Tuning a nanobody against archaeal SRP19

The target is the signal recognition particle 19 kDa protein (SRP19) from Archaea.

Target sequence: MGHGDDMVIWLANIDAARSRSEGRKLAKGVSLKGPQLKELSKAAHNIGLQSQRESEKKYPKDRANTDAPLDGRITVTKKYSKSKTLKLLADEVRRLRKEKSDQ

Starting nanobody: QVQLQESGGGLVQAGGSLRLSCKASGISLSSYNVTWYRQAPGKERELVALIFTSGIPVTVDSVKGRFTISRDNVQNTVYLEMNNLKPEDTAVYYCNAFNSSLDVLYWGQGTQVTVSS

Folding the sequences together gives this model.
């Protein structure tokens, strides 16, 4: 549930290396290995969402763990449910990765 | 053998309309996200529209309200309907088809759109 017109997408939410208890909210098989904020922001733009990167934010469940990375998040236009938004973003990131590797 | 074939390009006056087709053989487009790109001479290729397997379409701001992407899974074809064309829309238009589960990406060869003023 986002605030106003924005929805928060944490890298943890889409990271194939995390368990669901660690913040993953998308099935592992369609999640991303090593997701990066730059590619997530590009993907958001490509699927018609405006976004803002917040690279210095720590995922809430990690805040007590000083060893957890500062993975960050983006805020995106609230247009779809969070689960649908995560799936669309993951698919577009995968497509962008494939474009780059297939040069 | 998988192939994507773009068609429907041509020469049109500013203000006119064209419908591009991206027809696939060797795969069923129902399982693929399909993206239209364009590339003008001397410029980098840019995304203009995308349609998800769900049928949800997306267009970029520069063509919003003028271009519409749609799919017809029975004809195994994705369309780009282009209205109110402008000279700056002149480019070679390419489609690609991506299946995330299979991690495969296919490209078409492109179709030329030329918009005269």

Residues are numbered sequentially along each chain, without an antibody numbering scheme. All structures and effects described here are computed predictions, not measurements.

The nanobody starts out lying against a charged helical stretch of the target. Its Thr35 packs on Arg95, while Tyr37 hydrogen bonds to Arg95 and Glu99. In CDR3, Asn96 hydrogen bonds to Glu99, Ser100 to Asp91, and the Asp103 backbone to Lys98. Binder Phe98 rests on Arg94, Arg95 and Lys98, Leu105 on Lys98 and Glu99, and Trp107 on Glu99.

Nearby, binder Phe52 covers target Ile47 and Leu88, Val58 meets Ile47, and Leu47 meets Asn46. Each variant is compared with the parent sequence, the best design up to that point.

1. What happens with F52W in CDR2 and F98M in CDR3? Result: a large predicted loss, with no reliable pose. Tryptophan may be too bulky for the target's Ile47 and Leu88, while methionine lacks the flat ring that lay on Arg94, Arg95 and Lys98.

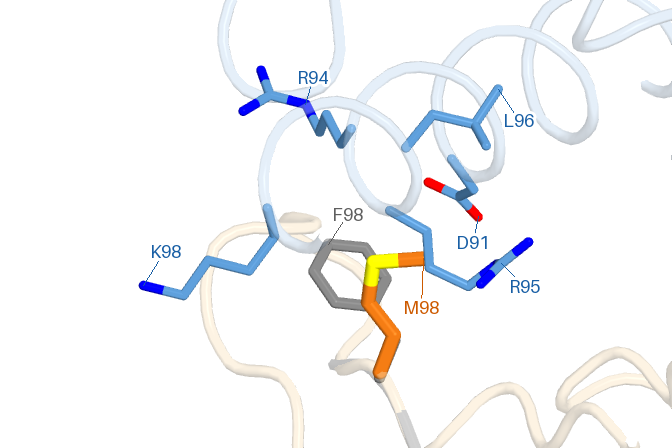
F98M overlaid on the parent pose near Arg94, Arg95 and Lys98, with the old side chain gray, the new one orange and target residues blue. Dashes in these pictures mark polar contacts in a single prediction; only those that persist from model to model count as bonds in the text.

2. How does the nanobody take T35N in CDR1 with V58W in CDR2? Result: predicted binding is greatly reduced, and the placement is uncertain. Threonine packed on target Arg95 and valine on Ile47. Asparagine gives up a methyl group and tryptophan needs far more room, so either could disturb the fit.

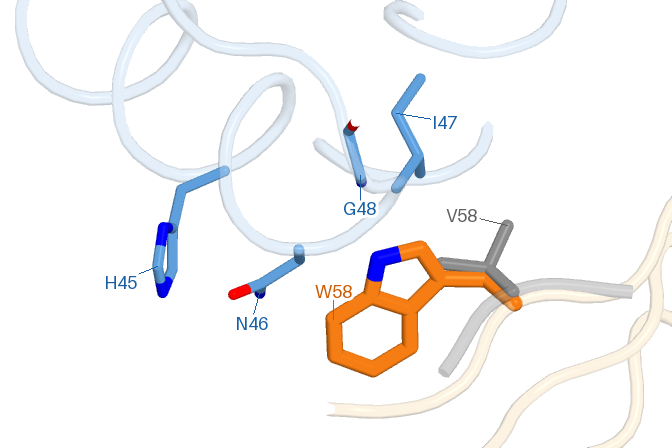
V58W beside target Asn46, Ile47 and Gly48.

3. What about F52I together with S100Y in CDR3? Result: the modelled interface deteriorates sharply, leaving no dependable pose. Isoleucine offers less surface to target Ile47 and Leu88, and tyrosine's hydroxyl probably sits too far out to reproduce serine's bond to Asp91.

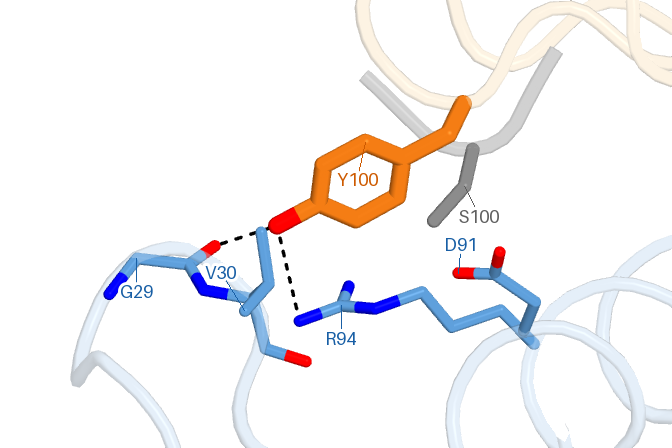
S100Y with target Asp91 and Arg94.

4. What follows from F52H plus L105V in CDR3? Result: the variant is predicted to bind much more weakly and cannot be placed with confidence. Histidine brings polarity to a hydrophobic patch, and valine may fall short of target Lys98 and Glu99.

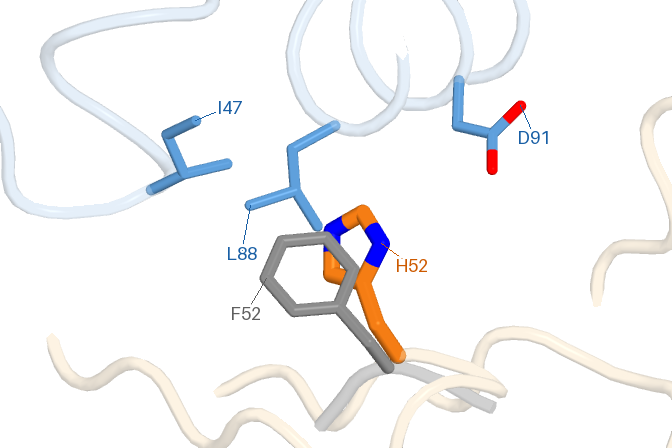
F52H near target Ile47 and Leu88.

5. How do T35Q and, at the base of CDR3, N96T fare? Result: the pair is predicted to strengthen binding. Gln35 still packs on target Arg95, Thr96 gives up the hydrogen bond to Glu99, and binder Leu50 now packs on Ile47. The added hydrophobic contact may outweigh the lost bond, though neither mutation can be credited alone. Both enter the parent sequence.

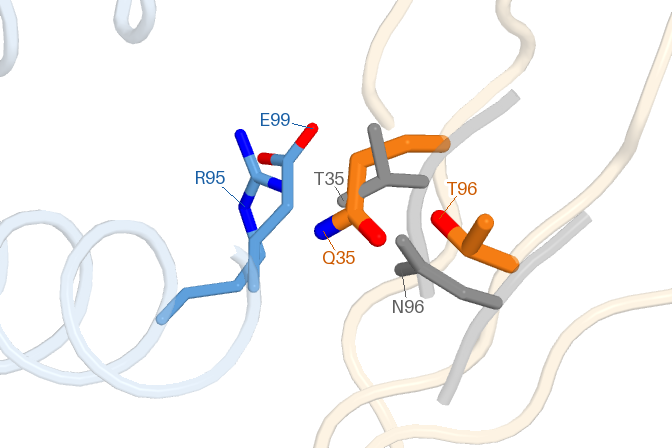
T35Q and N96T with target Arg95 and Glu99.

6. What do I56V in CDR2 and D103W in CDR3 do? Result: the modelled interface improves. Ile56 grazed target Tyr80 and Lys84, and valine grazes only Tyr80. Asp103 offered a backbone bond to Lys98, whereas Trp103 hydrogen bonds to the Arg94 backbone and packs on Arg94, Arg97 and Lys98. Binder Ser100 also gains hydrogen bonding to Arg94.

An indole suits the long carbon stems and positive tips of these basic residues, making it the likelier contributor, although it is not tested alone. Both mutations are carried forward.

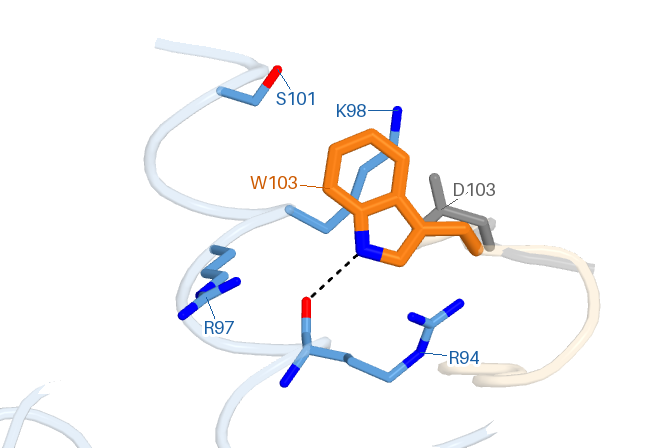
D103W among target Arg94, Arg97 and Lys98.

7. What is the effect of V58L with S100M? Result: a large predicted loss, without a trustworthy pose. Methionine has no hydroxyl to continue serine's bonding at target Asp91 and Arg94, and leucine changes the shape presented to Ile47.

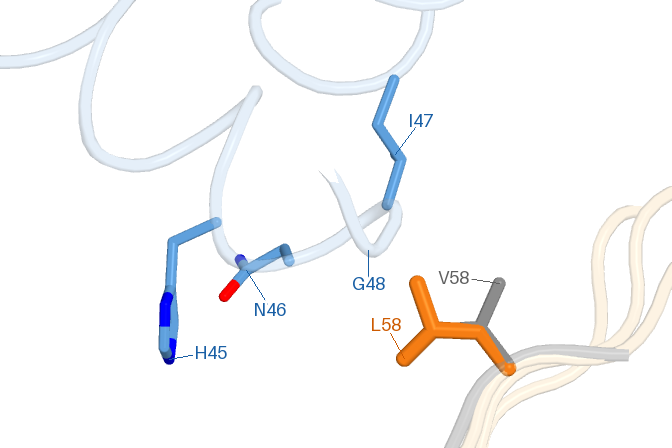
V58L laid onto the parent pose beside target Asn46 and Ile47.

8. How does CDR3 respond to W103R and L105G? Result: predicted binding drops steeply, and no clear pose emerges. Arginine would put positive charge where the indole lay among target Arg94, Arg97 and Lys98. Glycine removes the side chain that covered Lys98 and Glu99.

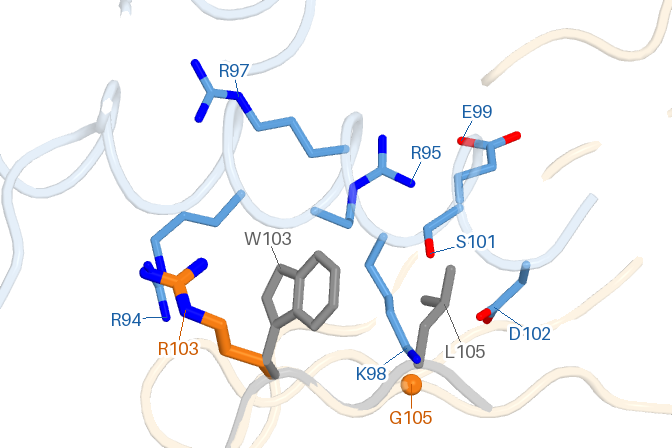
W103R and L105G overlaid on the parent pose, with target Arg94, Arg97, Lys98 and Glu99.

9. What comes of Q35L and S100G? Result: the modelled interface deteriorates greatly. Leu35 still packs on target Arg95, but Gly100 has no lasting contact where serine held Asp91 and Arg94.

Elsewhere, binder Tyr37 loses its bond to Glu99, Leu50 and Phe52 leave Ile47, and Lys64 approaches the like-charged target Lys79. A new backbone bond from Trp103 to Lys98 apparently cannot compensate.

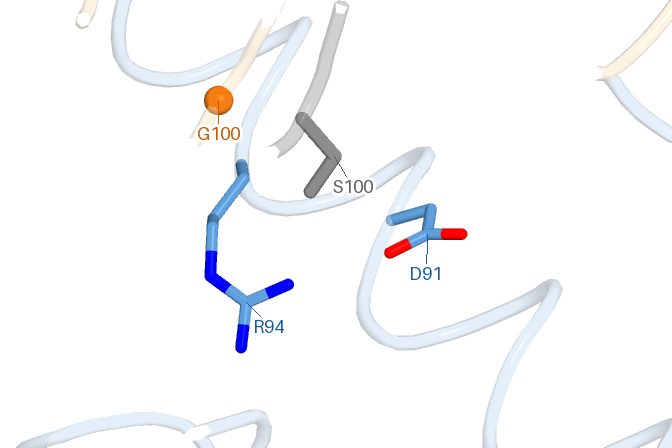
S100G with target Asp91 and Arg94.

10. What if CDR2 carries F52P and V58Y? Result: the pair is predicted to weaken binding severely, with the pose unresolved. Proline removes the ring over target Ile47 and Leu88 and constrains the backbone, while tyrosine may crowd the space valine filled.

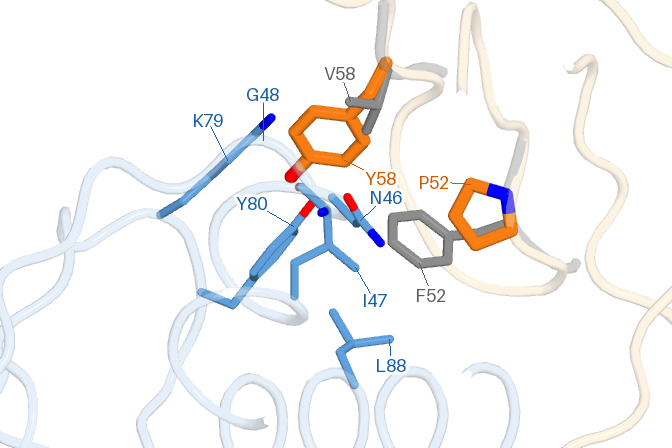
V58Y and F52P laid onto the parent pose near target Ile47, Tyr80 and Leu88.

11. How do two acidic mutations, S100D and L105E, play out? Result: predicted binding is much reduced, with no credible placement. Despite the basic residues nearby, Asp100 would face target Asp91 and Glu105 would face Glu99, so repulsion is plausible.

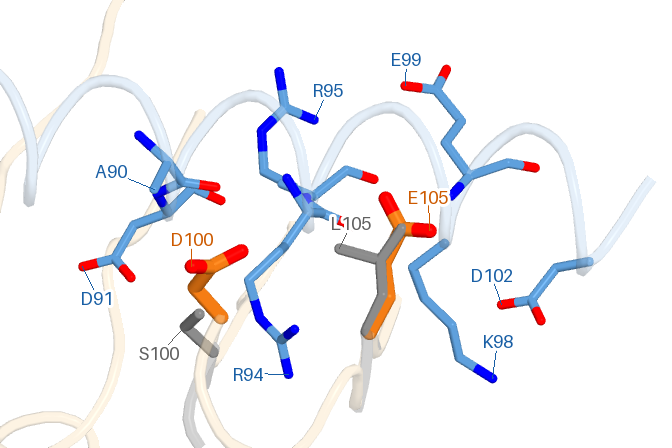
S100D and L105E overlaid on the parent pose, with target Asp91, Arg94, Lys98 and Glu99.

12. What about Q35E combined with L105W? Result: a large predicted loss, and again an uncertain pose. Glutamate might be expected to suit target Arg95, which glutamine packed against, but tryptophan may overfill leucine's place on Lys98 and Glu99. The contacts cannot settle the cause.

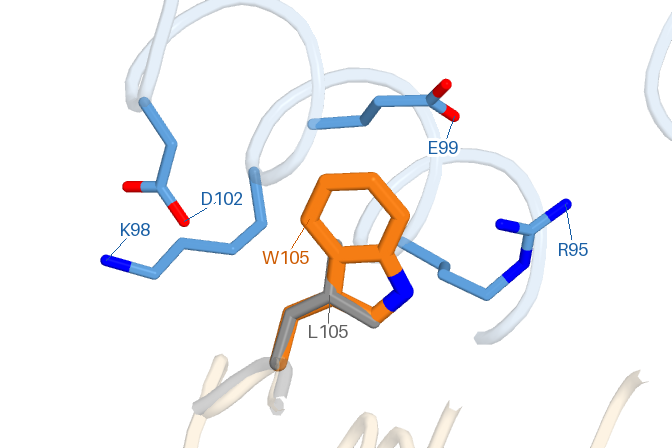
L105W laid onto the parent pose near target Lys98 and Glu99.

13. Where do V58F and W103G lead? Result: the variant is predicted to bind far more weakly and has no reliable pose. Glycine removes the indole's packing and its bond to the target's Arg94 backbone, while phenylalanine adds bulk beside Ile47.

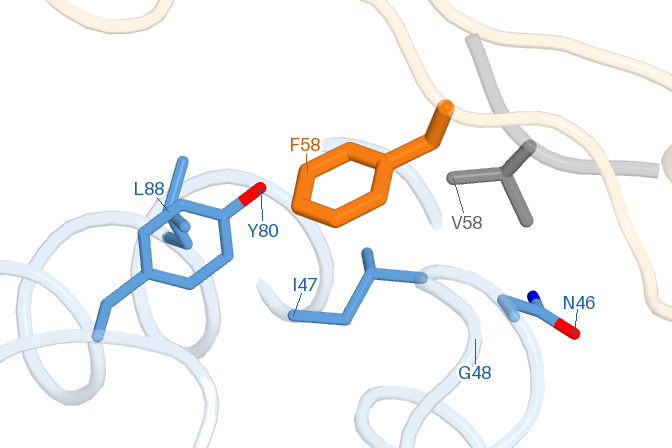
V58F with target Ile47, Tyr80 and Leu88.

14. What happens to CDR3 with F98L and S100P? Result: the modelled interface deteriorates badly, and the placement is doubtful. Leucine lacks the aromatic face that met target Arg94, Arg95 and Lys98. Proline has neither a hydroxyl nor a backbone NH to donate near Asp91.

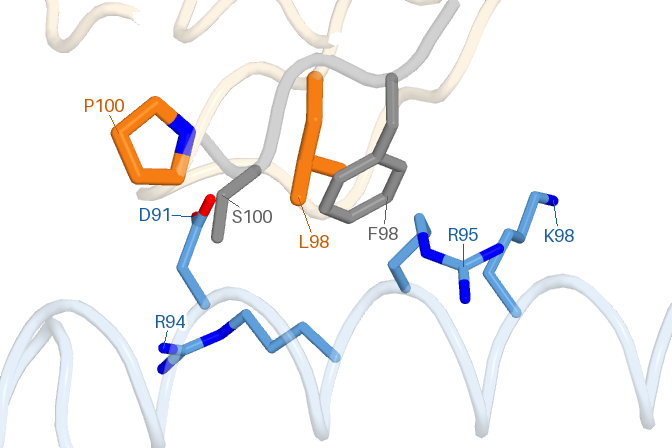
F98L and S100P with target Asp91, Arg94, Arg95 and Lys98.

15. How does F52L fare alongside V104F in CDR3? Result: predicted binding is greatly reduced. Leu52 keeps target Leu88 but loses Ile47, as does binder Leu50. Val104 only brushed Lys98, and Phe104 makes no lasting contact. Uncovering Ile47 is a likely cost.

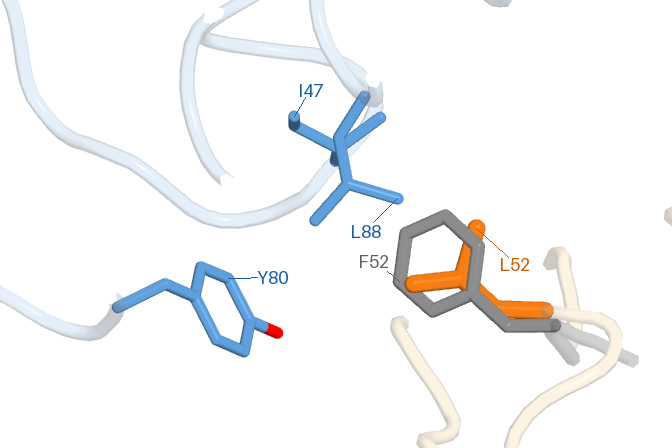
F52L near target Ile47, Tyr80 and Leu88.

16. What do L50D in CDR2 and L105Y bring? Result: a large predicted loss, in a different pose. Asp50 trades packing on target Ile47 for a salt bridge with Lys79 and a hydrogen bond to Tyr80. Tyr105 leaves Lys98 and Glu99 to bond with the Gly48 backbone. These polar contacts seem a poor substitute for the earlier packing.

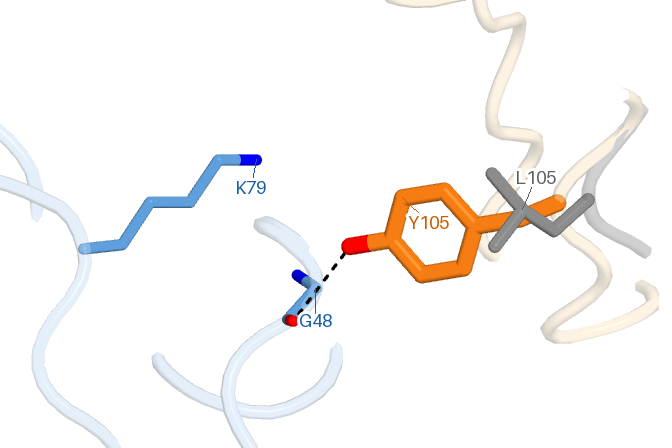
L105Y near target Gly48 and Lys79, with the old binder laid onto the new pose.

17. What is the effect of F52D with F98V? Result: the pair is predicted to weaken binding greatly, and no firm pose is found. Aspartate would place charge against target Ile47 and Leu88, and valine is probably too short to span Arg94, Arg95 and Lys98.

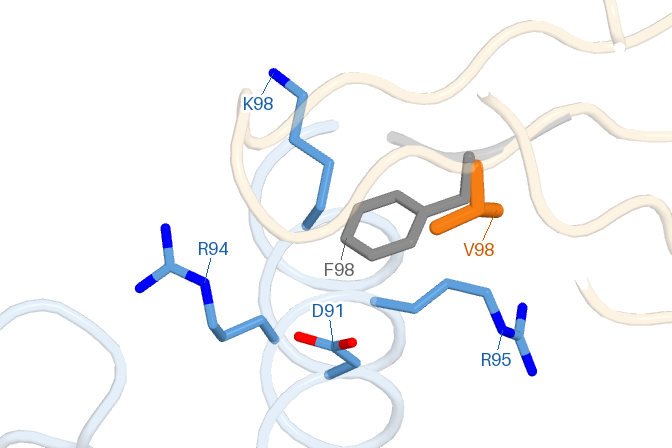
F98V overlaid on the parent pose with target Arg94, Arg95 and Lys98.

18. How do F98Y and S100T compare with the parent sequence? Result: the variant is predicted to bind much more weakly. Tyr98 packs on target Arg95 and bonds to its backbone, but loses Arg94 and Lys98. Thr100 keeps Asp91 but also loses Arg94. Even an added hydroxyl and methyl appear enough to upset this fit.

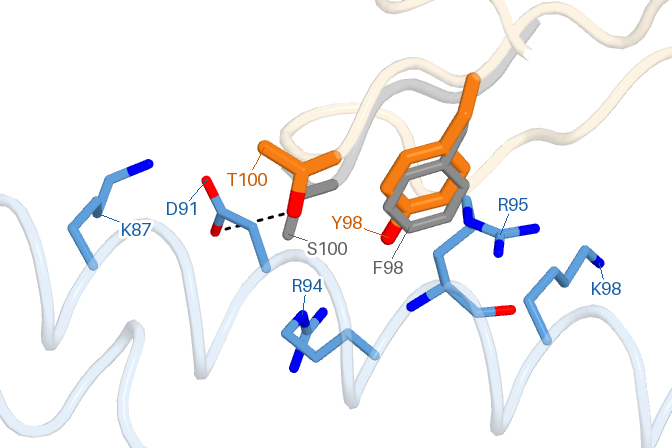
F98Y and S100T with target Asp91, Arg94, Arg95 and Lys98.

19. What follows from S100N and W103D? Result: the modelled interface deteriorates sharply. Asn100 keeps the bond to target Asp91 but not the bonding to Arg94. Asp103 merely skims Lys98, suggesting that opposite charge does not replace the indole's broad packing.

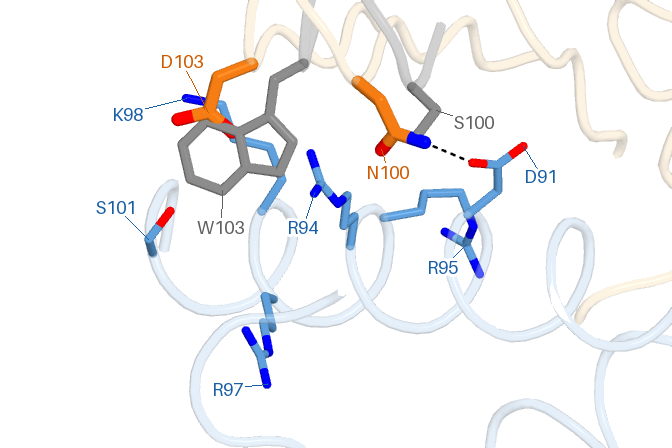
S100N and W103D with target Asp91, Arg94, Arg97 and Lys98.

The best design overall is variant 6, carrying T35Q, I56V, N96T and D103W. Its interface is confidently modelled, and predicted binding is improved over the start.

Final sequence: QVQLQESGGGLVQAGGSLRLSCKASGISLSSYNVQWYRQAPGKERELVALIFTSGVPVTVDSVKGRFTISRDNVQNTVYLEMNNLKPEDTAVYYCTAFNSSLWVLYWGQGTQVTVSS

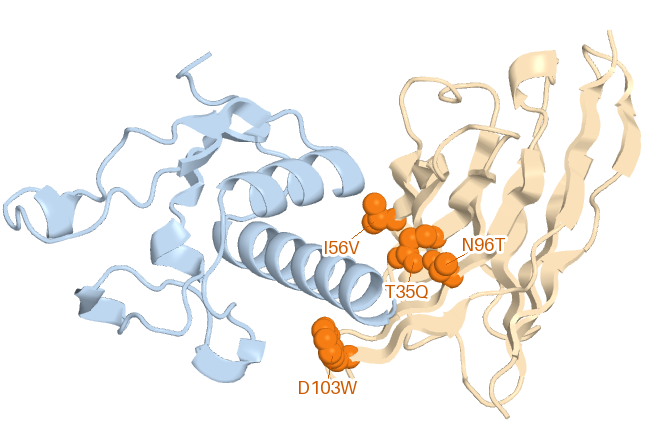
The final complex, with the target pale blue, the binder pale orange and side chains that differ from the start as orange spheres.

On the target's charged helix, the predictions favor aromatic packing against the basic side chains, through Phe98 and Trp103 of the binder. They also favor a small hydroxyl, Ser100, at Asp91 and Arg94. Binder Gln35 and Tyr37 meet Arg95, while Tyr37, Leu105 and Trp107 engage Glu99. Over target Ile47 and Leu88, the preference is for hydrophobic cover from Leu50, Phe52 and a compact Val58.

The predictions argue against charge on that hydrophobic patch, acids facing Asp91 or Glu99, extra bulk at binder position 58, and replacing Phe52, Phe98, Ser100, Trp103 or Leu105. Because mutations always come in pairs here, these preferences are inferred from patterns across variants.